Editing a nanobody against Paracoccus LptE

An arginine projects from a helix of LptE, one turn from a glutamate and beside an exposed strand edge. These form the site for a 120-residue nanobody on this LPS assembly lipoprotein from an unclassified Paracoccus. All structures and binding changes here were computed, not observed.

Target sequence: MGPEDAAVYDLDYRISAGVVAQAITPDEVTTRYSLNGTADFALTGPGGAMITQGRVSSFTSYSTTGTTISTLAAEGDARERLALMLADQVVTRLLAAASGLPD

Starting nanobody: EVQLVESGGGLVQPGGSLRLSCAASGFTFSDYTMAWFRQAPGKEREFVAESYDVNWTLYGASVVGRFTMSRDDSKNTVYLQMNSLRAEDTAVYYCAAARYPALGGDVDYWGQGTLVTVSS

A model of the two together, with the target as the first chain:
Amino acid sequence: MGPEDAAVYDLDYRISAGVVAQAITPDEVTTRYSLNGTADFALTGPGGAMITQGRVSSFTSYSTTGTTISTLAAEGDARERLALMLADQVVTRLLAAASGLPD
Amino acid sequence: EVQLVESGGGLVQPGGSLRLSCAASGFTFSDYTMAWFRQAPGKEREFVAESYDVNWTLYGASVVGRFTMSRDDSKNTVYLQMNSLRAEDTAVYYCAAARYPALGGDVDYWGQGTLVTVSS
């Protein structure tokens, strides 16, 4: 047995988000978007055994009332905030699954 | 030379499905946000979906829940699986590549488009 016998866990995830116009001016210019996101995750352990899997969801929003550059920054920031909120929910699920494992 | 070549368009009945493909070459695929846009006759080009990386996909409100975008960086290819198609989905669908997110930003490269017609 070599060092490569250490247990190997693999977390797969995918984030999908829908963008929805929240506020539109009379000239049909969108001034705010909502991002509604989900993360699908699966944790597999040694030998490819499924430990847990699930789906979590959250949302955030951002404004488009600045320059093109400020709008790109706001969109990027919203994606990051959404990803962090989804990641927190995934971690909670993983910790719950881990609490059910033998000591 | 950069090329984005779409395929998979065609005629389909409402409620049907189609899968579009876009083969990319001439740039470092993994460095780019890949996106789908569409344009119906007489309308402005509309954002459909973008994939920032293999783990993140953003959809426009009109297609979320019905369309699924994926990317395969090993084949330099993106896909758009379109389910529950409606007449309003009729458009020329364009593949796009951008160094920044495509929604609200500048697209660096466009494909020539593939026509999807949803008609009974």

Numbering runs sequentially along each chain, without an antibody scheme. Initially, binder Asn55, Thr57 and Tyr59 in CDR2 and framework Ala61 made backbone hydrogen bonds with target Ile15, Ala17 and Val19. Binder Tyr52, Trp56 and Pro101 rested against the target's arginine, Arg79.

With glutamate 50 to tryptophan and tyrosine 59 to tryptophan, both in CDR2, the complex was predicted to form less readily than at the start. Glu50 had sat near the like-charged target Glu75, and Tyr59 along the strand. The mutant could not be placed reliably, leaving the loss unexplained.

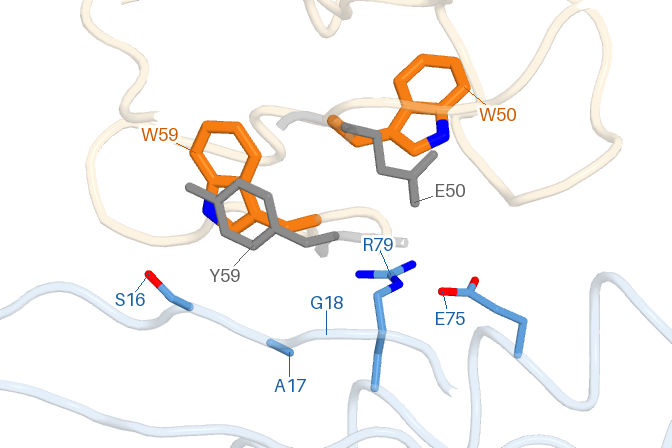
Glutamate 50 and tyrosine 59 to tryptophan, with old side chains gray, new ones orange, and target residues, including Ala17 and Glu75, blue. Only one of the repeated predictions is pictured each time, with dashes for its possible hydrogen bonds; the text goes by what most predictions agree on, which may be fewer bonds.

The mutant carrying tyrosine 52 to arginine and arginine 99 to lysine roughly preserved predicted binding. Arg52 still lay against target Arg79, so its long side chain may have offset the repulsion. CDR3 position 99 made no lasting contact either way. Neither edit was kept.

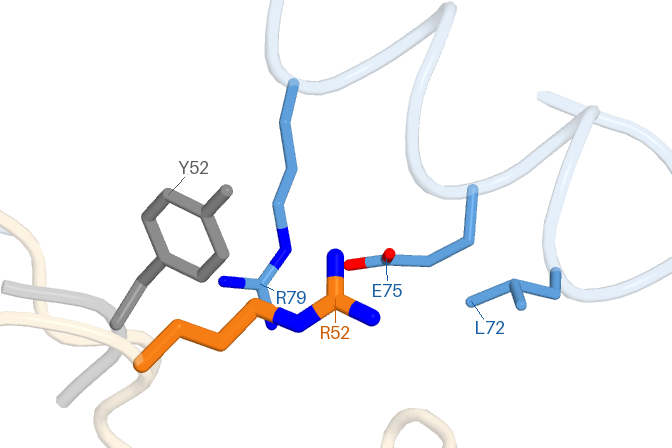
Tyrosine 52 to arginine, near target Glu75 and Arg79.

After threonine 57 to isoleucine and leucine 103 to isoleucine, the binder was expected to hold on more loosely than the starting design. Thr57 had paired with the target strand, and CDR3 Leu103 had touched target Val19. No dependable structure showed what changed.

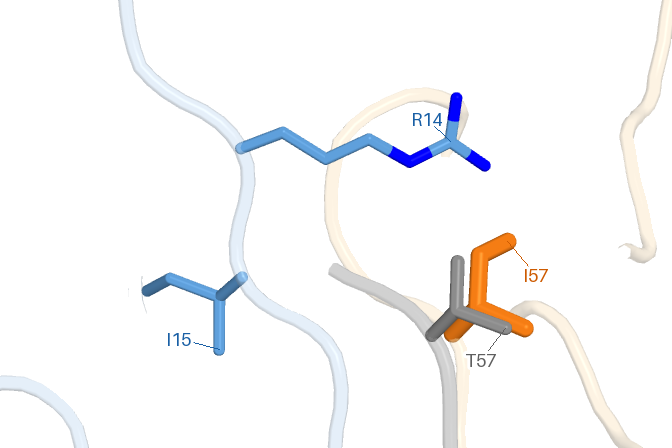
Threonine 57 to isoleucine, near target Arg14 and Ile15.

With asparagine 55 to serine and tyrosine 59 to alanine, the complex was predicted to form less readily. Asn55 had leaned on target Tyr13 and hydrogen-bonded to its backbone. Serine may be too short for that, though the mutant's placement was uncertain.

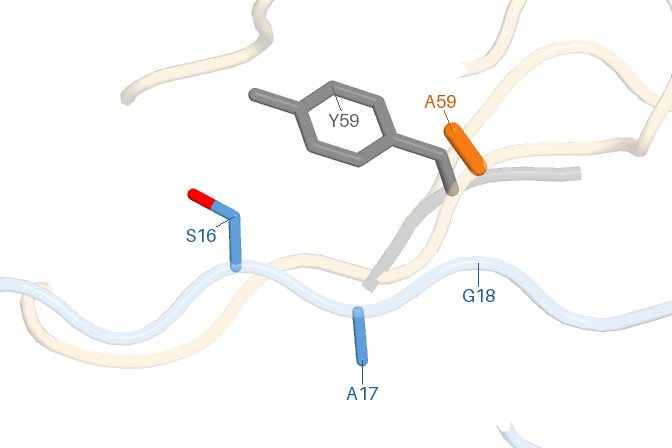
Tyrosine 59 to alanine, near target Ser16, Ala17 and Gly18.

Combining tyrosine 52 to glutamate with proline 101 to histidine in CDR3 left computed binding about the same. Both original residues had touched target Arg79. Glutamate could attract it, but no trustworthy pose supported this, and the starting design remained.

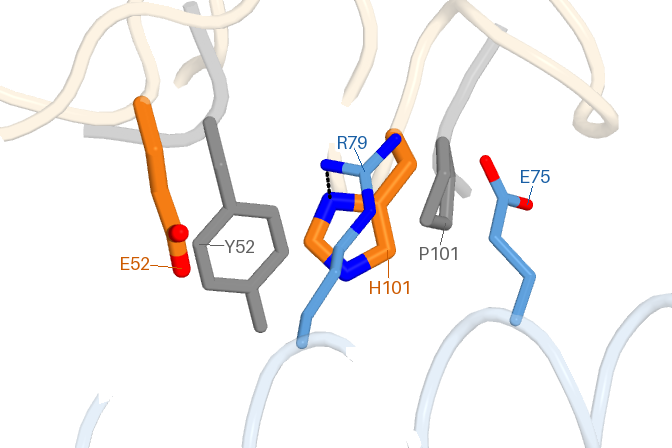
Tyrosine 52 to glutamate and proline 101 to histidine, near target Glu75 and Arg79.

After serine 30 to arginine and tryptophan 56 to phenylalanine, the binder was predicted to hold on more tightly, becoming the best design so far. Phe56 kept the contacts with target Ile15 and Arg79 and added Ala83, while binder Asn55 gained a hydrogen bond to target Tyr13. The smaller ring may fit better between strand and helix. CDR1 position 30 had no steady contact before or after, but its contribution was not tested separately.

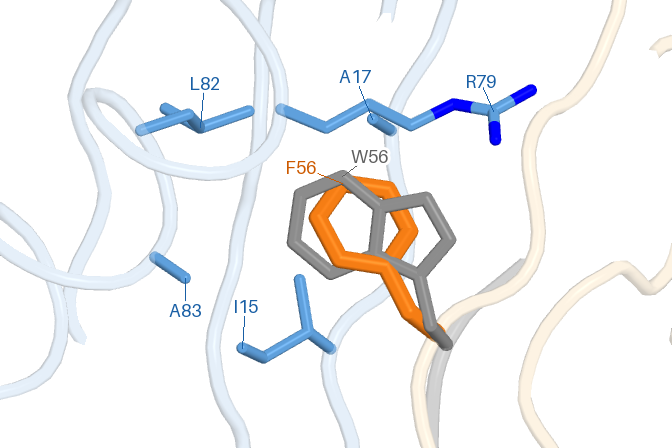
Tryptophan 56 to phenylalanine, near target Ile15, Arg79 and Ala83.

With leucine 58 to methionine and glycine 104 to valine added, the complex was predicted to form far more readily, and both edits were carried forward. Flexible Met58 retained target Ala17 and Val19 and reached Leu35 and Arg79. In CDR3, Gly104 had only grazed the helix, whereas Val104 nestled against target Tyr33, Tyr62, Thr71 and Glu75. Binder Tyr52 also gained a hydrogen bond to that glutamate. Together, the edits probably filled vacant space.

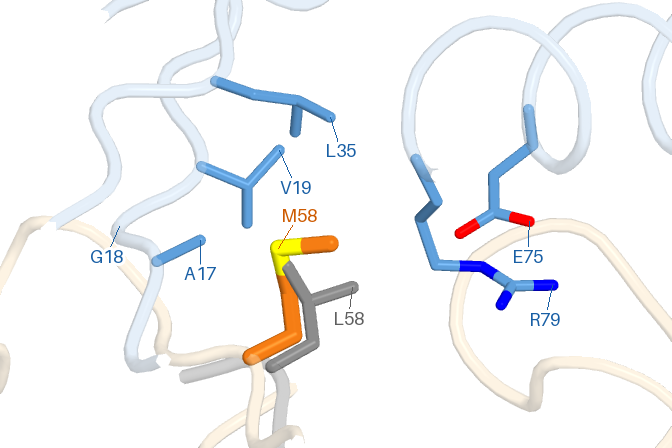
Leucine 58 to methionine, near target Ala17, Val19, Leu35 and Arg79.

The mutant with threonine 57 to tryptophan and proline 101 to lysine had greatly diminished predicted binding relative to the best design so far. Trp57 kept the backbone pairing and touched target Arg14. Pro101 had by now settled against target Glu75, but Lys101 merely brushed Arg79, and binder Tyr52 lost its hydrogen bond. The fit against the helix may have suffered.

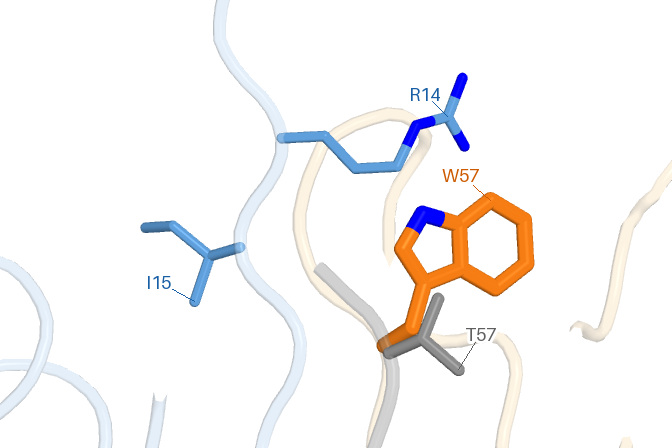
Threonine 57 to tryptophan, near target Arg14 and Ile15.

After tyrosine 52 to threonine and tyrosine 100 to arginine, the binder was expected to hold on much more loosely. Thr52 hydrogen-bonded to target Arg79, apparently a poor exchange for the ring's packing there and its bond to Glu75. CDR3 position 100 touched target Leu72 with either side chain.

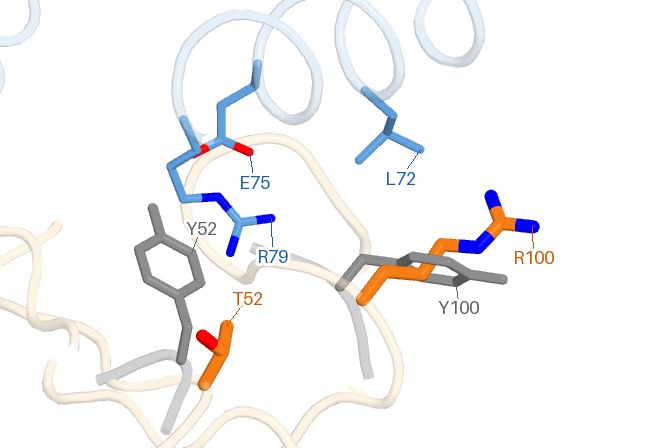
Tyrosine 52 to threonine and tyrosine 100 to arginine, near target Leu72, Glu75 and Arg79.

With tyrosine 52 to serine and valine 104 to tryptophan, the complex was predicted to form far less readily. Ser52 likewise traded the tyrosine's contacts for a hydrogen bond to target Arg79. Trp104 added target Thr64, Leu72 and a hydrogen bond to Tyr62, but binder Tyr100 lost Leu72. Either crowding or the missing ring could have outweighed the gains.

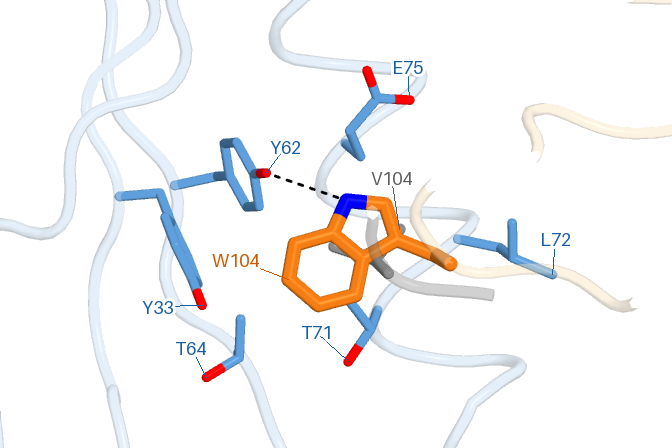
Valine 104 to tryptophan, near target Tyr62, Thr64 and Leu72.

Pairing tyrosine 52 to aspartate with threonine 57 to isoleucine sharply reduced computed binding. Asp52 formed a salt bridge with target Arg79, and Ile57 kept the strand pairing, but binder Met58 lost target Ala17. Charge pairing seemingly could not replace the tyrosine's packing, although isoleucine may share the blame.

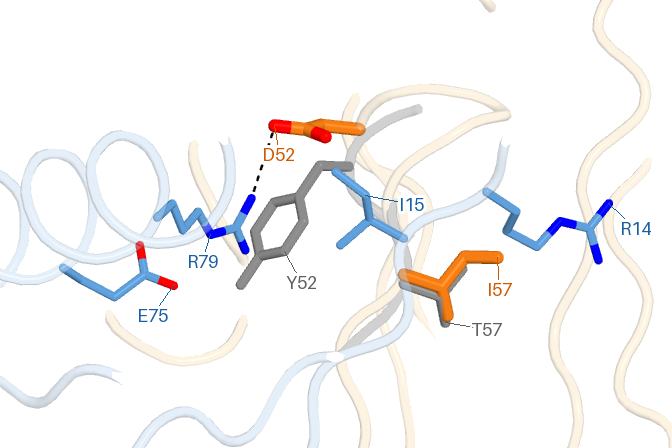
Tyrosine 52 to aspartate and threonine 57 to isoleucine, near target Ile15, Glu75 and Arg79.

After asparagine 55 to valine and proline 101 to glutamate, the modelled binder held on more loosely. Val55 touched target Tyr13 and Ile15 but lacked asparagine's hydrogen bond to Tyr13. Glu101 formed a salt bridge with target Arg79 while pressing against the negative Glu75, which may have cancelled the benefit.

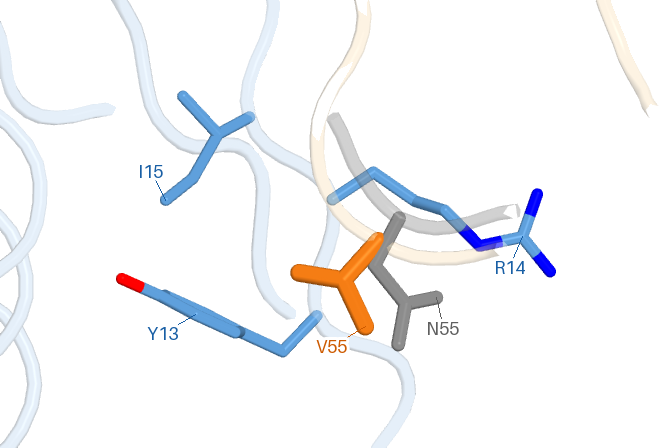
Asparagine 55 to valine, near target Tyr13 and Ile15.

With aspartate 53 to asparagine and valine 104 to histidine, the complex was predicted to form more readily, and this mutant became the best design so far. His104 kept valine's contacts and added a hydrogen bond to target Tyr62, suggesting that a modest polar ring suits this tyrosine-lined patch. CDR2 position 53 made no steady contact in either form, though removing its charge could have mattered.

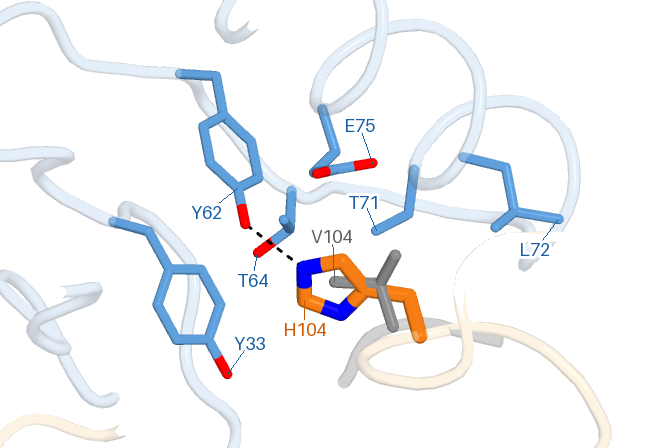
Valine 104 to histidine, near target Tyr33, Tyr62, Thr71 and Glu75.

The mutant carrying phenylalanine 56 to leucine and threonine 57 to leucine had much weaker predicted binding. Leu57 kept its backbone bonds and reached target Arg14. Leu56 retained target Ile15, but both it and binder Met58 lost Arg79. An aromatic face may support that arginine better than a branched chain.

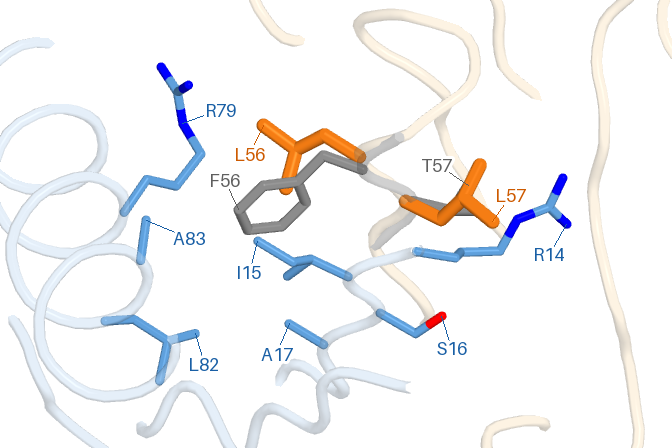
Phenylalanine 56 and threonine 57 to leucine, near target Arg14, Ile15 and Arg79.

After tyrosine 52 to alanine and leucine 103 to valine, the binder was expected to hold on far more loosely. Ala52 reached neither target Glu75 nor Arg79, while Val103 kept target Val19 and added Glu75. The lost ring seemed the likelier cause.

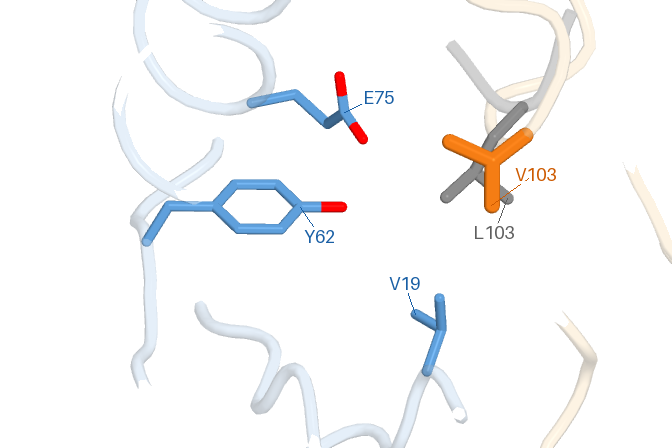
Leucine 103 to valine, near target Val19, Tyr62 and Glu75.

With tyrosine 52 to phenylalanine and tyrosine 59 to glutamine, the complex was predicted to form about as readily, and the edits were not kept. Phe52 lost the hydrogen bond to target Glu75 but stayed against Arg79, suggesting that bulk mattered more than the hydroxyl. Gln59 preserved the backbone pairing and added a possibly compensating hydrogen bond to target Ser16.

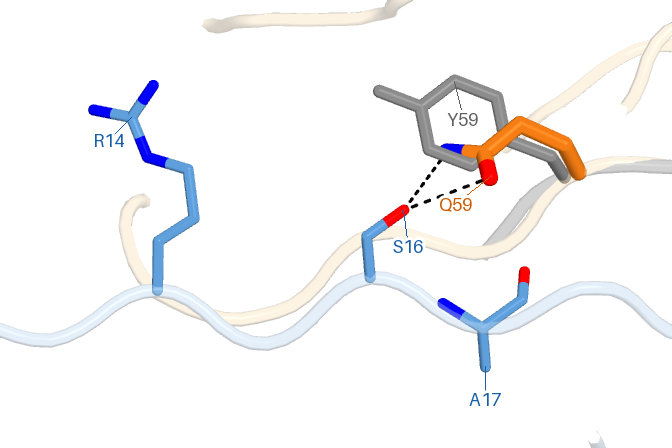
Tyrosine 59 to glutamine, near target Arg14, Ser16 and Ala17.

The best design overall carried Arg30, Asn53, Phe56, Met58 and His104. It was predicted to bind far better than the start, with a confidently modelled interface.

Final nanobody: EVQLVESGGGLVQPGGSLRLSCAASGFTFRDYTMAWFRQAPGKEREFVAESYNVNFTMYGASVVGRFTMSRDDSKNTVYLQMNSLRAEDTAVYYCAAARYPALHGDVDYWGQGTLVTVSS

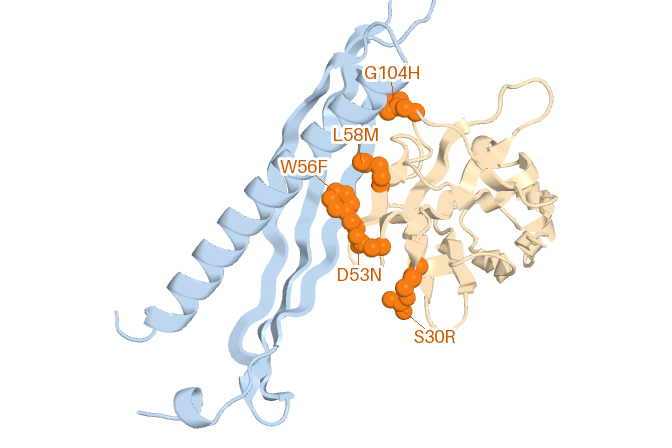
The final complex, with the target pale blue, the binder pale orange and side chains that differ from the start as orange spheres.

The predictions favor a binder whose backbone at 55, 57, 59 and 61 pairs with the target strand, while neighbouring side chains fill the space toward the helix. They favor phenylalanine at 56, flexible methionine at 58 and a large side chain such as tyrosine at 52, all against target Arg79. Leucine at 103 covers target Val19, and histidine at 104 offers both packing and a hydrogen bond to target Tyr62. Since the edits came in pairs, each preference is an inference.

The predictions discourage short side chains at 52, even those that bond to target Arg79, and loss of the ring at 56. Every mutant replacing binder Asn55 or Thr57 also fared worse. Added charges near target Glu75 and Arg79 brought no predicted gain, perhaps because a charge that attracts one repels the other.